# Designing a nanobody against a Gordonia glycosyltransferase

The target was a glycosyltransferase from Gordonia, or possibly one domain of it: MQADTRTSPKLFVTLGTIRPYRLDPLIDSLLSSGLDLSRTVWQLGSSFREDLPGEVHRALGSEEMDENILAADVVITHAGVGSIMRILELGKYPVVVPRRRSRGEHVDDHQIQIASLVGRLGLAEVVEAPDLGIEDIRRAVGKRIVSQGVSS

The starting binder was a nanobody, numbered sequentially rather than by an antibody scheme: QVQLQESGGGTVQPGGSLKLSCSAAPEFTILLKLMGWFRQAPGQEREFVAGINWGDGSTYYADSVKGRFTISRDNAMNAVYLQMNSVKAEDTAVYYCAAGLFDRNPYTAESYRYWGQGTQVTVSS

In silico complex, binder last:
Amino acid sequence: MQADTRTSPKLFVTLGTIRPYRLDPLIDSLLSSGLDLSRTVWQLGSSFREDLPGEVHRALGSEEMDENILAADVVITHAGVGSIMRILELGKYPVVVPRRRSRGEHVDDHQIQIASLVGRLGLAEVVEAPDLGIEDIRRAVGKRIVSQGVSS
Amino acid sequence: QVQLQESGGGTVQPGGSLKLSCSAAPEFTILLKLMGWFRQAPGQEREFVAGINWGDGSTYYADSVKGRFTISRDNAMNAVYLQMNSVKAEDTAVYYCAAGLFDRNPYTAESYRYWGQGTQVTVSS
């Protein structure tokens, strides 16, 4: 039993810079999850908002993005191909939350196709924004992506 | 879950030619950075033959096949090909298509996460 993973994993939440679309249900789900978010780093783009616990950014440079991905216990991201692939390249197993047109989060539902693919391939924990909870984060804690083509 | 399908294997005379094909599921190719061919003869380790960077088209070859084999891609068909010319008895093997998610060392099997089932190439007189 890993008590640290149940009480306070360090999160990095990165939602890209897509304008003008927001992903507020993801943020709201985390705020209501019961997790201690005081160490969370947020990169929110258009979802930027005040009064969040932790460290909040609208945008980060590539070096800072990599540093935060590597430092986090769990990375939570939207289903942008670039975001997912960078996280995987750095060896992290992300929680991926697709943006939905029906919630005004994207121009279309293309992200659901990407999320479904990475989920089927075992590369990510996939969950809808309103359903994101502590168990999804627990399932991702400690998982790593080894170099492509080899696992051992 | 297999996302790669080889075809084109068979028997060929020494000095002859053969073309292998590998197709990837269309949705799968959005994730790929690297594709390649490896081969394995009975009792031998799987060895690199040729690779291609899916993005920029850069190609890579094992020394033993340089000048004889050519790897190419067709993005519209989501396919990669291995043109085998001037084949030798030592080219007899099962040929495997492989795909990787990242732009990493194309010469090592460790860079390739996904593999086809293999297709037999036999060079015999």

All structures and binding effects here are model predictions, not experimental findings.

## CDR1 and CDR3 against the target's helices

The first trial combined I30L in CDR1 with F102M in CDR3. The binder's I30 had packed against target I114, and its F102 against target L88 and E89. The sequence containing both edits was predicted to bind far more loosely than the starting design and was dropped. It had no reliable pose from which to read new contacts. Both edits kept hydrophobic character while changing shape, so a poorer fit was plausible, although neither could be blamed individually.

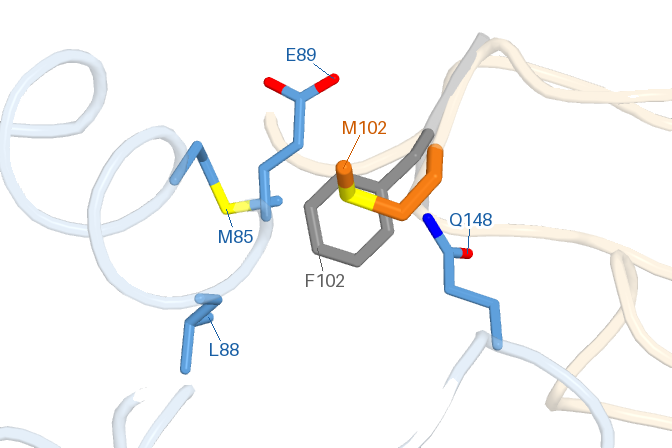
F102M, laid onto the earlier pose, near target M85, L88, E89 and Q148, with the old side chain gray, the new one orange and target residues blue. Throughout, dashed lines are the polar contacts of just the one model drawn; some don't hold up in repeat predictions, and the text doesn't count them.

The next trial, Y114F, removed the hydroxyl from a CDR3 tyrosine that rested on target L121. For this variant, the modelled interface bound about as well as before, and the starting sequence remained the best design so far. F114 still rested on L121, and the binder's R113 picked up a contact with target L123. The ring, which offers a leucine a broad nonpolar face, seemed sufficient without the hydroxyl.

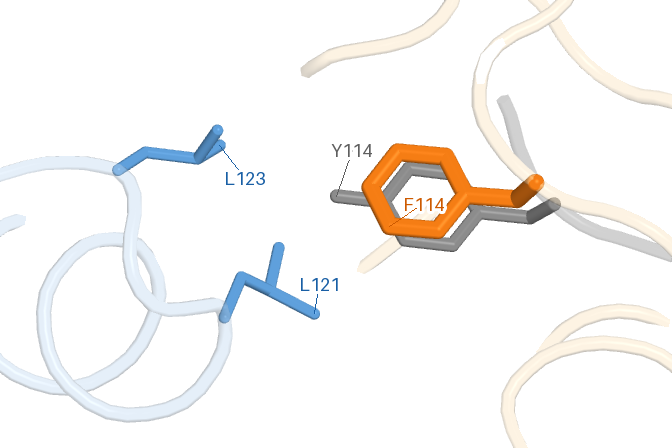
Y114F beside target L121 and L123.

E27Y and Y114A were then tried together. The binder's E27, in CDR1, had formed a salt bridge with target R120, while Y114 lay on target L121. This form of the binder was predicted to grip the target less tightly and was not kept. Its placement was uncertain. Tyrosine lacks the negative charge that pairs with arginine, and alanine lacks the ring that covered the leucine, so either loss could have contributed.

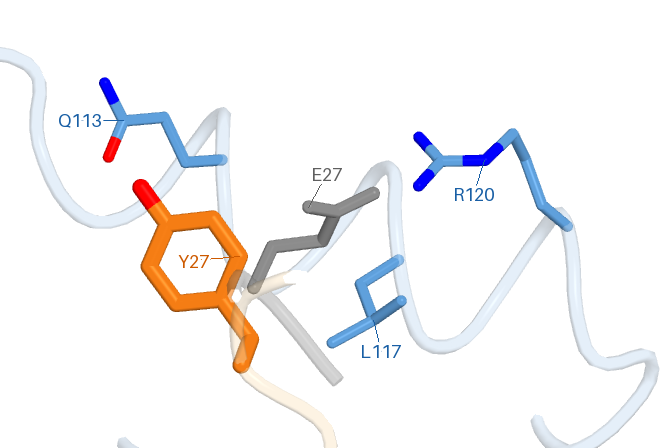
E27Y, laid onto the earlier pose, with target Q113, L117 and R120.

## CDR3 and the target's C-terminal tail

T108R placed a long, positively charged side chain at a CDR3 position that had no stable contact with the target. The sequence containing it was computed to bind with essentially unchanged tightness, and the edit was left behind. R108 found no steady partner either. Elsewhere, the binder's W115 gained packing on target V150 while its R113 lost packing on target G149. Position 108 probably lay too far from the target for its chemistry to matter much.

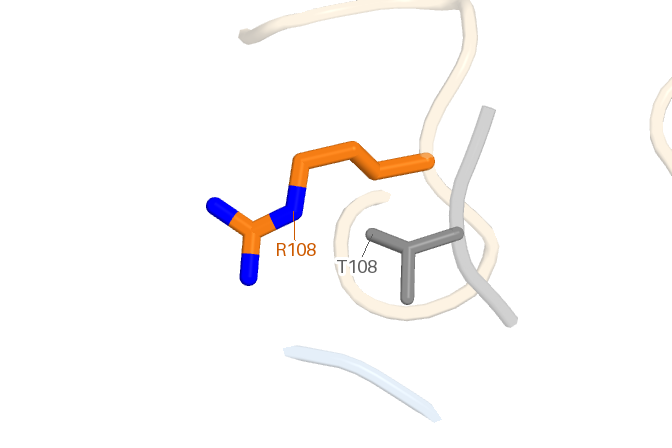
T108R, with no target residue near enough to be drawn.

The following trial paired E110L with Y112G, both in CDR3. E110 had only grazed target S147 and Q148, and Y112 had no consistent contact. For this variant, the predicted interface bound far worse, and both edits were discarded. No dependable pose emerged, and the sparse original contacts did not explain so large an effect. One possibility was that replacing tyrosine with flexible glycine loosened the loop, though exchanging a charge for a greasy leucine could also have mattered.

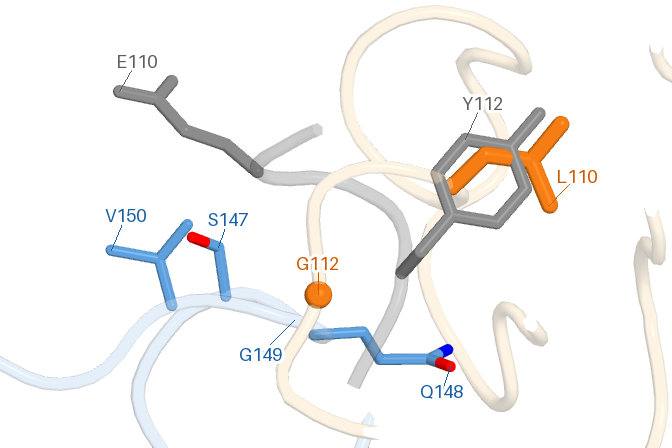
E110L and Y112G, laid onto the earlier pose, beside target S147, Q148, G149 and V150.

S111A removed a hydroxyl from the CDR3 residue between those positions, which also lacked a steady contact. The S111A form was expected to grip the target about as tightly, so the starting design stayed in place. Alanine likewise made no lasting contact, suggesting that either small side chain could serve here.

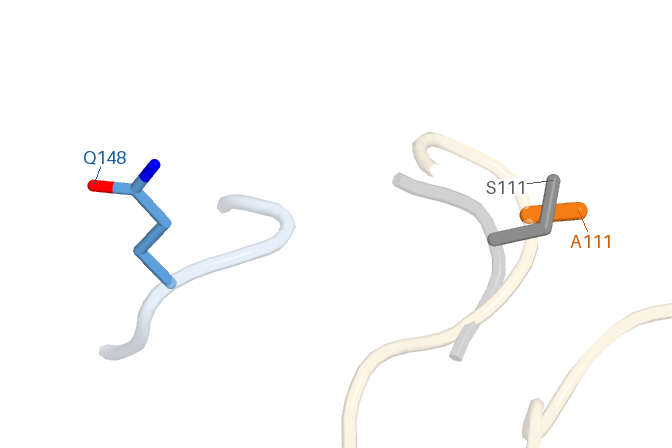
S111A near target Q148.

R113N exchanged a long, charged CDR3 side chain for a short, neutral amide. The arginine had packed against target G149. The sequence containing R113N was predicted to bind more tightly and became the best design so far. The pose shifted, and the backbone of N113 formed a hydrogen bond with the backbone of target Q148. The binder also gained packing of framework residue Q3 on target L121, of F102 on target I145, and of Y114 on target Q148.

Because the new hydrogen bond joined two backbones, the asparagine side chain probably helped indirectly. Its smaller size and lack of charge may have let CDR3 settle against the target's tail, bringing other residues into contact.

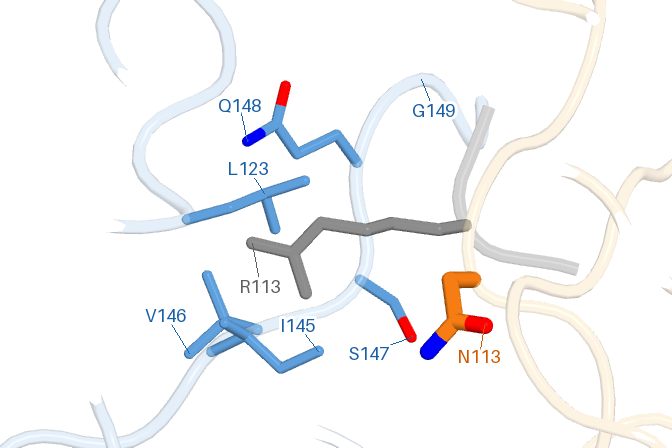
R113N with target L123 and the tail from I145 to G149.

## The hydrophobic patch around target M85 and L88

F102I was tried on the design carrying N113, in which the binder's F102 touched target L88, E89 and I145. For the F102I variant, the interface was predicted to bind far worse, and phenylalanine was retained. The variant could not be placed with confidence. Isoleucine is hydrophobic, but it is smaller and branches next to the backbone, so it probably could not bridge the helix and the tail as a flat ring did. This single edit showed that hydrophobicity alone was not enough in the model.

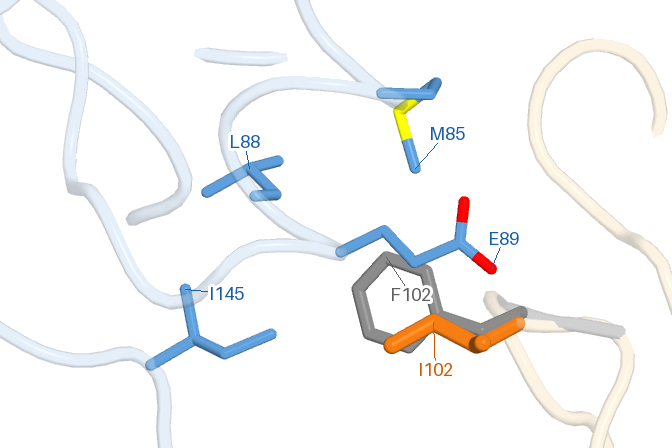
F102I, laid onto the earlier pose, among target M85, L88, E89 and I145.

Another trial combined L101I and F102L in CDR3. L101 had rested on target M85 and L123, next to the contacts of F102 with target L88, E89 and I145. The doubly edited form was modelled as gripping the target far less tightly and was set aside. It gave no trustworthy pose. Losing the ring again was a plausible cause, but moving the branch point at position 101 might also have spoiled the packing.

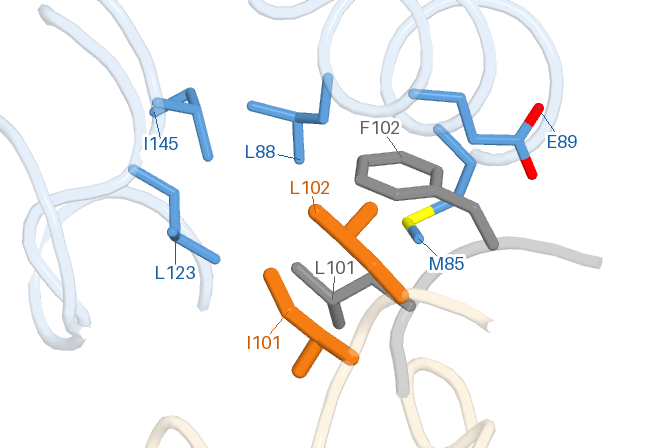
L101I and F102L with target M85, L88, E89, L123 and I145.

## Contacts with target R120, L121 and the tail

M35I, in CDR1, was next combined with Y114F. The binder's M35 had no steady target contact, and in the shifted pose its Y114 packed on target Q148. The sequence containing the pair was predicted to bind more tightly and became the best design so far, now carrying I35, N113 and F114. I35 made no steady contact either, but F114 touched both target L121 and Q148, and the binder's Y112 gained a backbone hydrogen bond to target S147.

Without its hydroxyl, the ring may have sat more easily between helix and tail, while I35 may have altered packing within the nanobody. Y114F alone had made little difference earlier, but that was before R113N shifted the pose, so the gain could not be assigned to either edit.

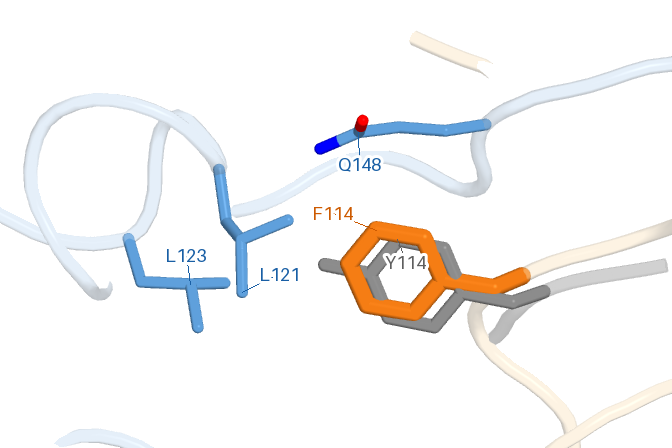
Y114F with target L121, L123 and Q148.

E27D and F102Q came next. The binder's E27 held the salt bridge to target R120, and its F102 lay against target L88, E89 and I145. For this variant, the computed interface bound far worse, and neither edit was carried forward. Its position on the target was unresolved. Aspartate keeps the charge but has a shorter reach, and glutamine puts a polar amide against largely nonpolar neighbours. The result fitted a need for the ring at position 102 but left the effect of E27D unknown.

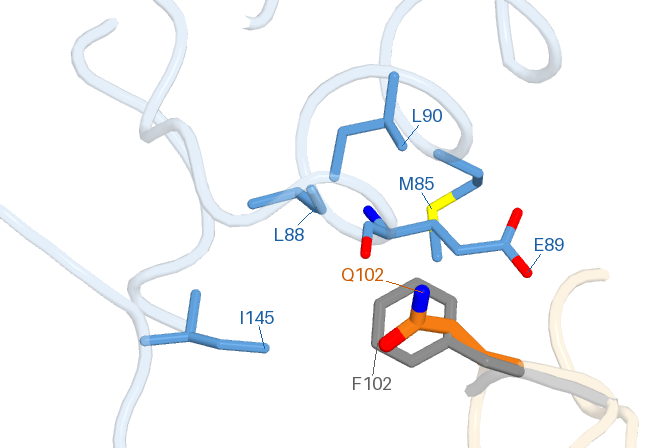
F102Q, laid onto the earlier pose, near target M85, L88, E89, L90 and I145.

Y112H put a smaller, more polar ring at the CDR3 position that made a backbone hydrogen bond to target S147. The Y112H form was predicted to grip about as tightly, and the best design so far kept its tyrosine. H112 only brushed S147, so that hydrogen bond seemed dispensable. Histidine may have supported the loop in a way that glycine could not, although glycine had been tried only alongside E110L.

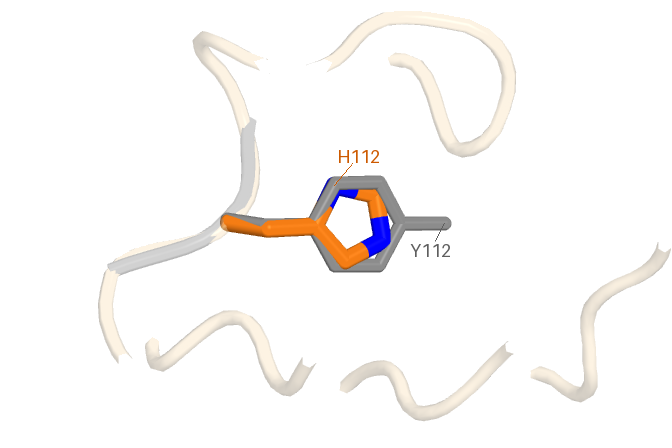
Y112H, with no target residue close enough to appear.

F114L replaced the binder ring that packed on target L121 and Q148 with a branched aliphatic side chain. The sequence containing it was predicted to bind far more loosely, so F114 stayed. No convincing pose was found. Leucine probably offered too little flat surface to cover both partners. Tyrosine and phenylalanine had each been accommodated, which pointed to the aromatic ring as the useful feature.

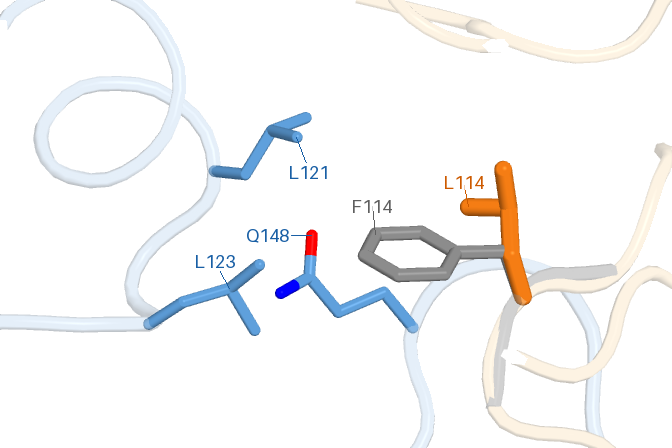
F114L, laid onto the earlier pose, with target L121, L123 and Q148.

## The leucines on target M85 and the backbone at target Q148

L31M and L101K edited leucines that shared target M85. L31, in CDR1, also touched target L117, and L101, in CDR3, also touched target L123. For this variant, the interface was expected to bind far worse, and both leucines were kept. The new contacts could not be established. Burying a lysine charge among nonpolar residues is usually costly and was a likely cause, but a contribution from the more flexible methionine could not be excluded.

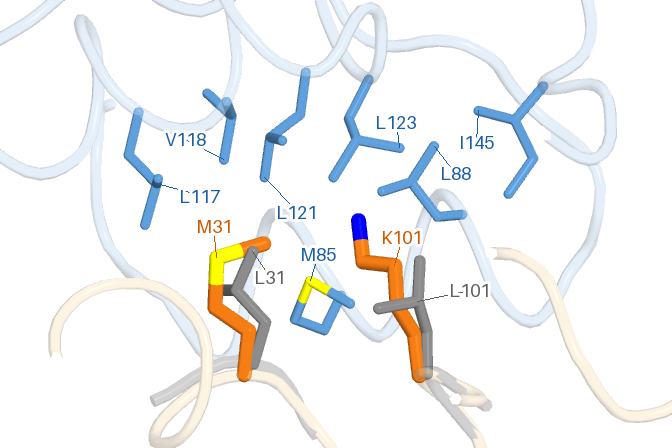
L31M and L101K, laid onto the earlier pose, among target M85, L88, L117, V118, L121, L123 and I145.

N113D turned an amide into a carboxylate of nearly the same size, at the binder residue whose backbone bonded to that of target Q148. The N113D form was predicted to grip the target far less tightly and was not adopted. D113 only skimmed target S147 and Q148. The binder also lost the packing of F102 on target I145 and the backbone hydrogen bond from Y112 to target S147.

Shortness alone therefore did not account for the preference for asparagine. A charge held near the backbone may have been hard to shield from water, or may have changed the loop's shape. Both charged residues seen here, arginine and aspartate, fared worse than the neutral amide.

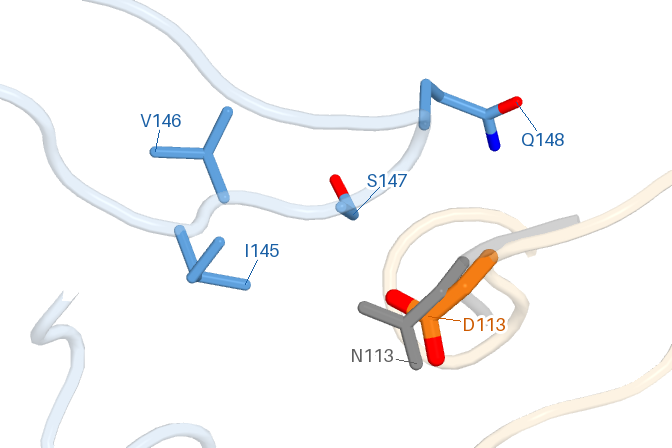
N113D beside target I145, V146, S147 and Q148.

## The interface as a whole

The best design overall carried M35I, R113N and Y114F: QVQLQESGGGTVQPGGSLKLSCSAAPEFTILLKLIGWFRQAPGQEREFVAGINWGDGSTYYADSVKGRFTISRDNAMNAVYLQMNSVKAEDTAVYYCAAGLFDRNPYTAESYNFWGQGTQVTVSS

It was predicted to bind far better than the starting design, with moderate confidence in the modelled interface.

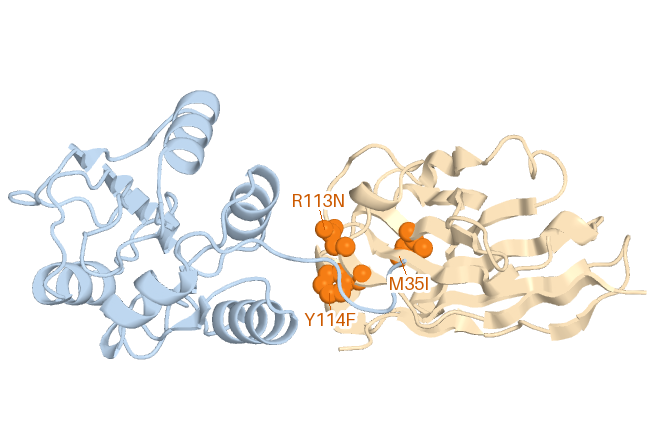
The final complex, with the target pale blue, the binder pale orange and the side chains that differ from the start shown as orange spheres.

On the target's helices, the predictions favored closely fitted hydrophobic side chains. In the final model, the binder's Q3 and F28 lay on target L121, I30 on L117, L31 on M85 and L117, and L101 on M85 and L123. At the polar margins, the binder's E27 paired with target R120, and its R104 hydrogen-bonded to the backbone of target E89. These residues were either never edited or edited only in pairs, so their individual requirements remained uncertain.

Along the tail, the predictions favored close backbone contact. The binder's N113 and framework residue W115 both bonded to the backbone of target Q148, and W115 also packed on target G149 and V150. The clearest side-chain preferences were phenylalanine at binder position 102, against target L88, E89 and I145; a short, neutral amide at 113; and an aromatic ring at 114, against target L121 and Q148. Positions 108, 111 and 112 tolerated arginine, alanine and histidine, respectively.

The predictions argued against replacing the rings at 102 or 114 with aliphatic side chains and against a charge at 113, especially aspartate. More tentatively, they disfavored lysine at 101, glycine at 112 and giving up the glutamate at 27.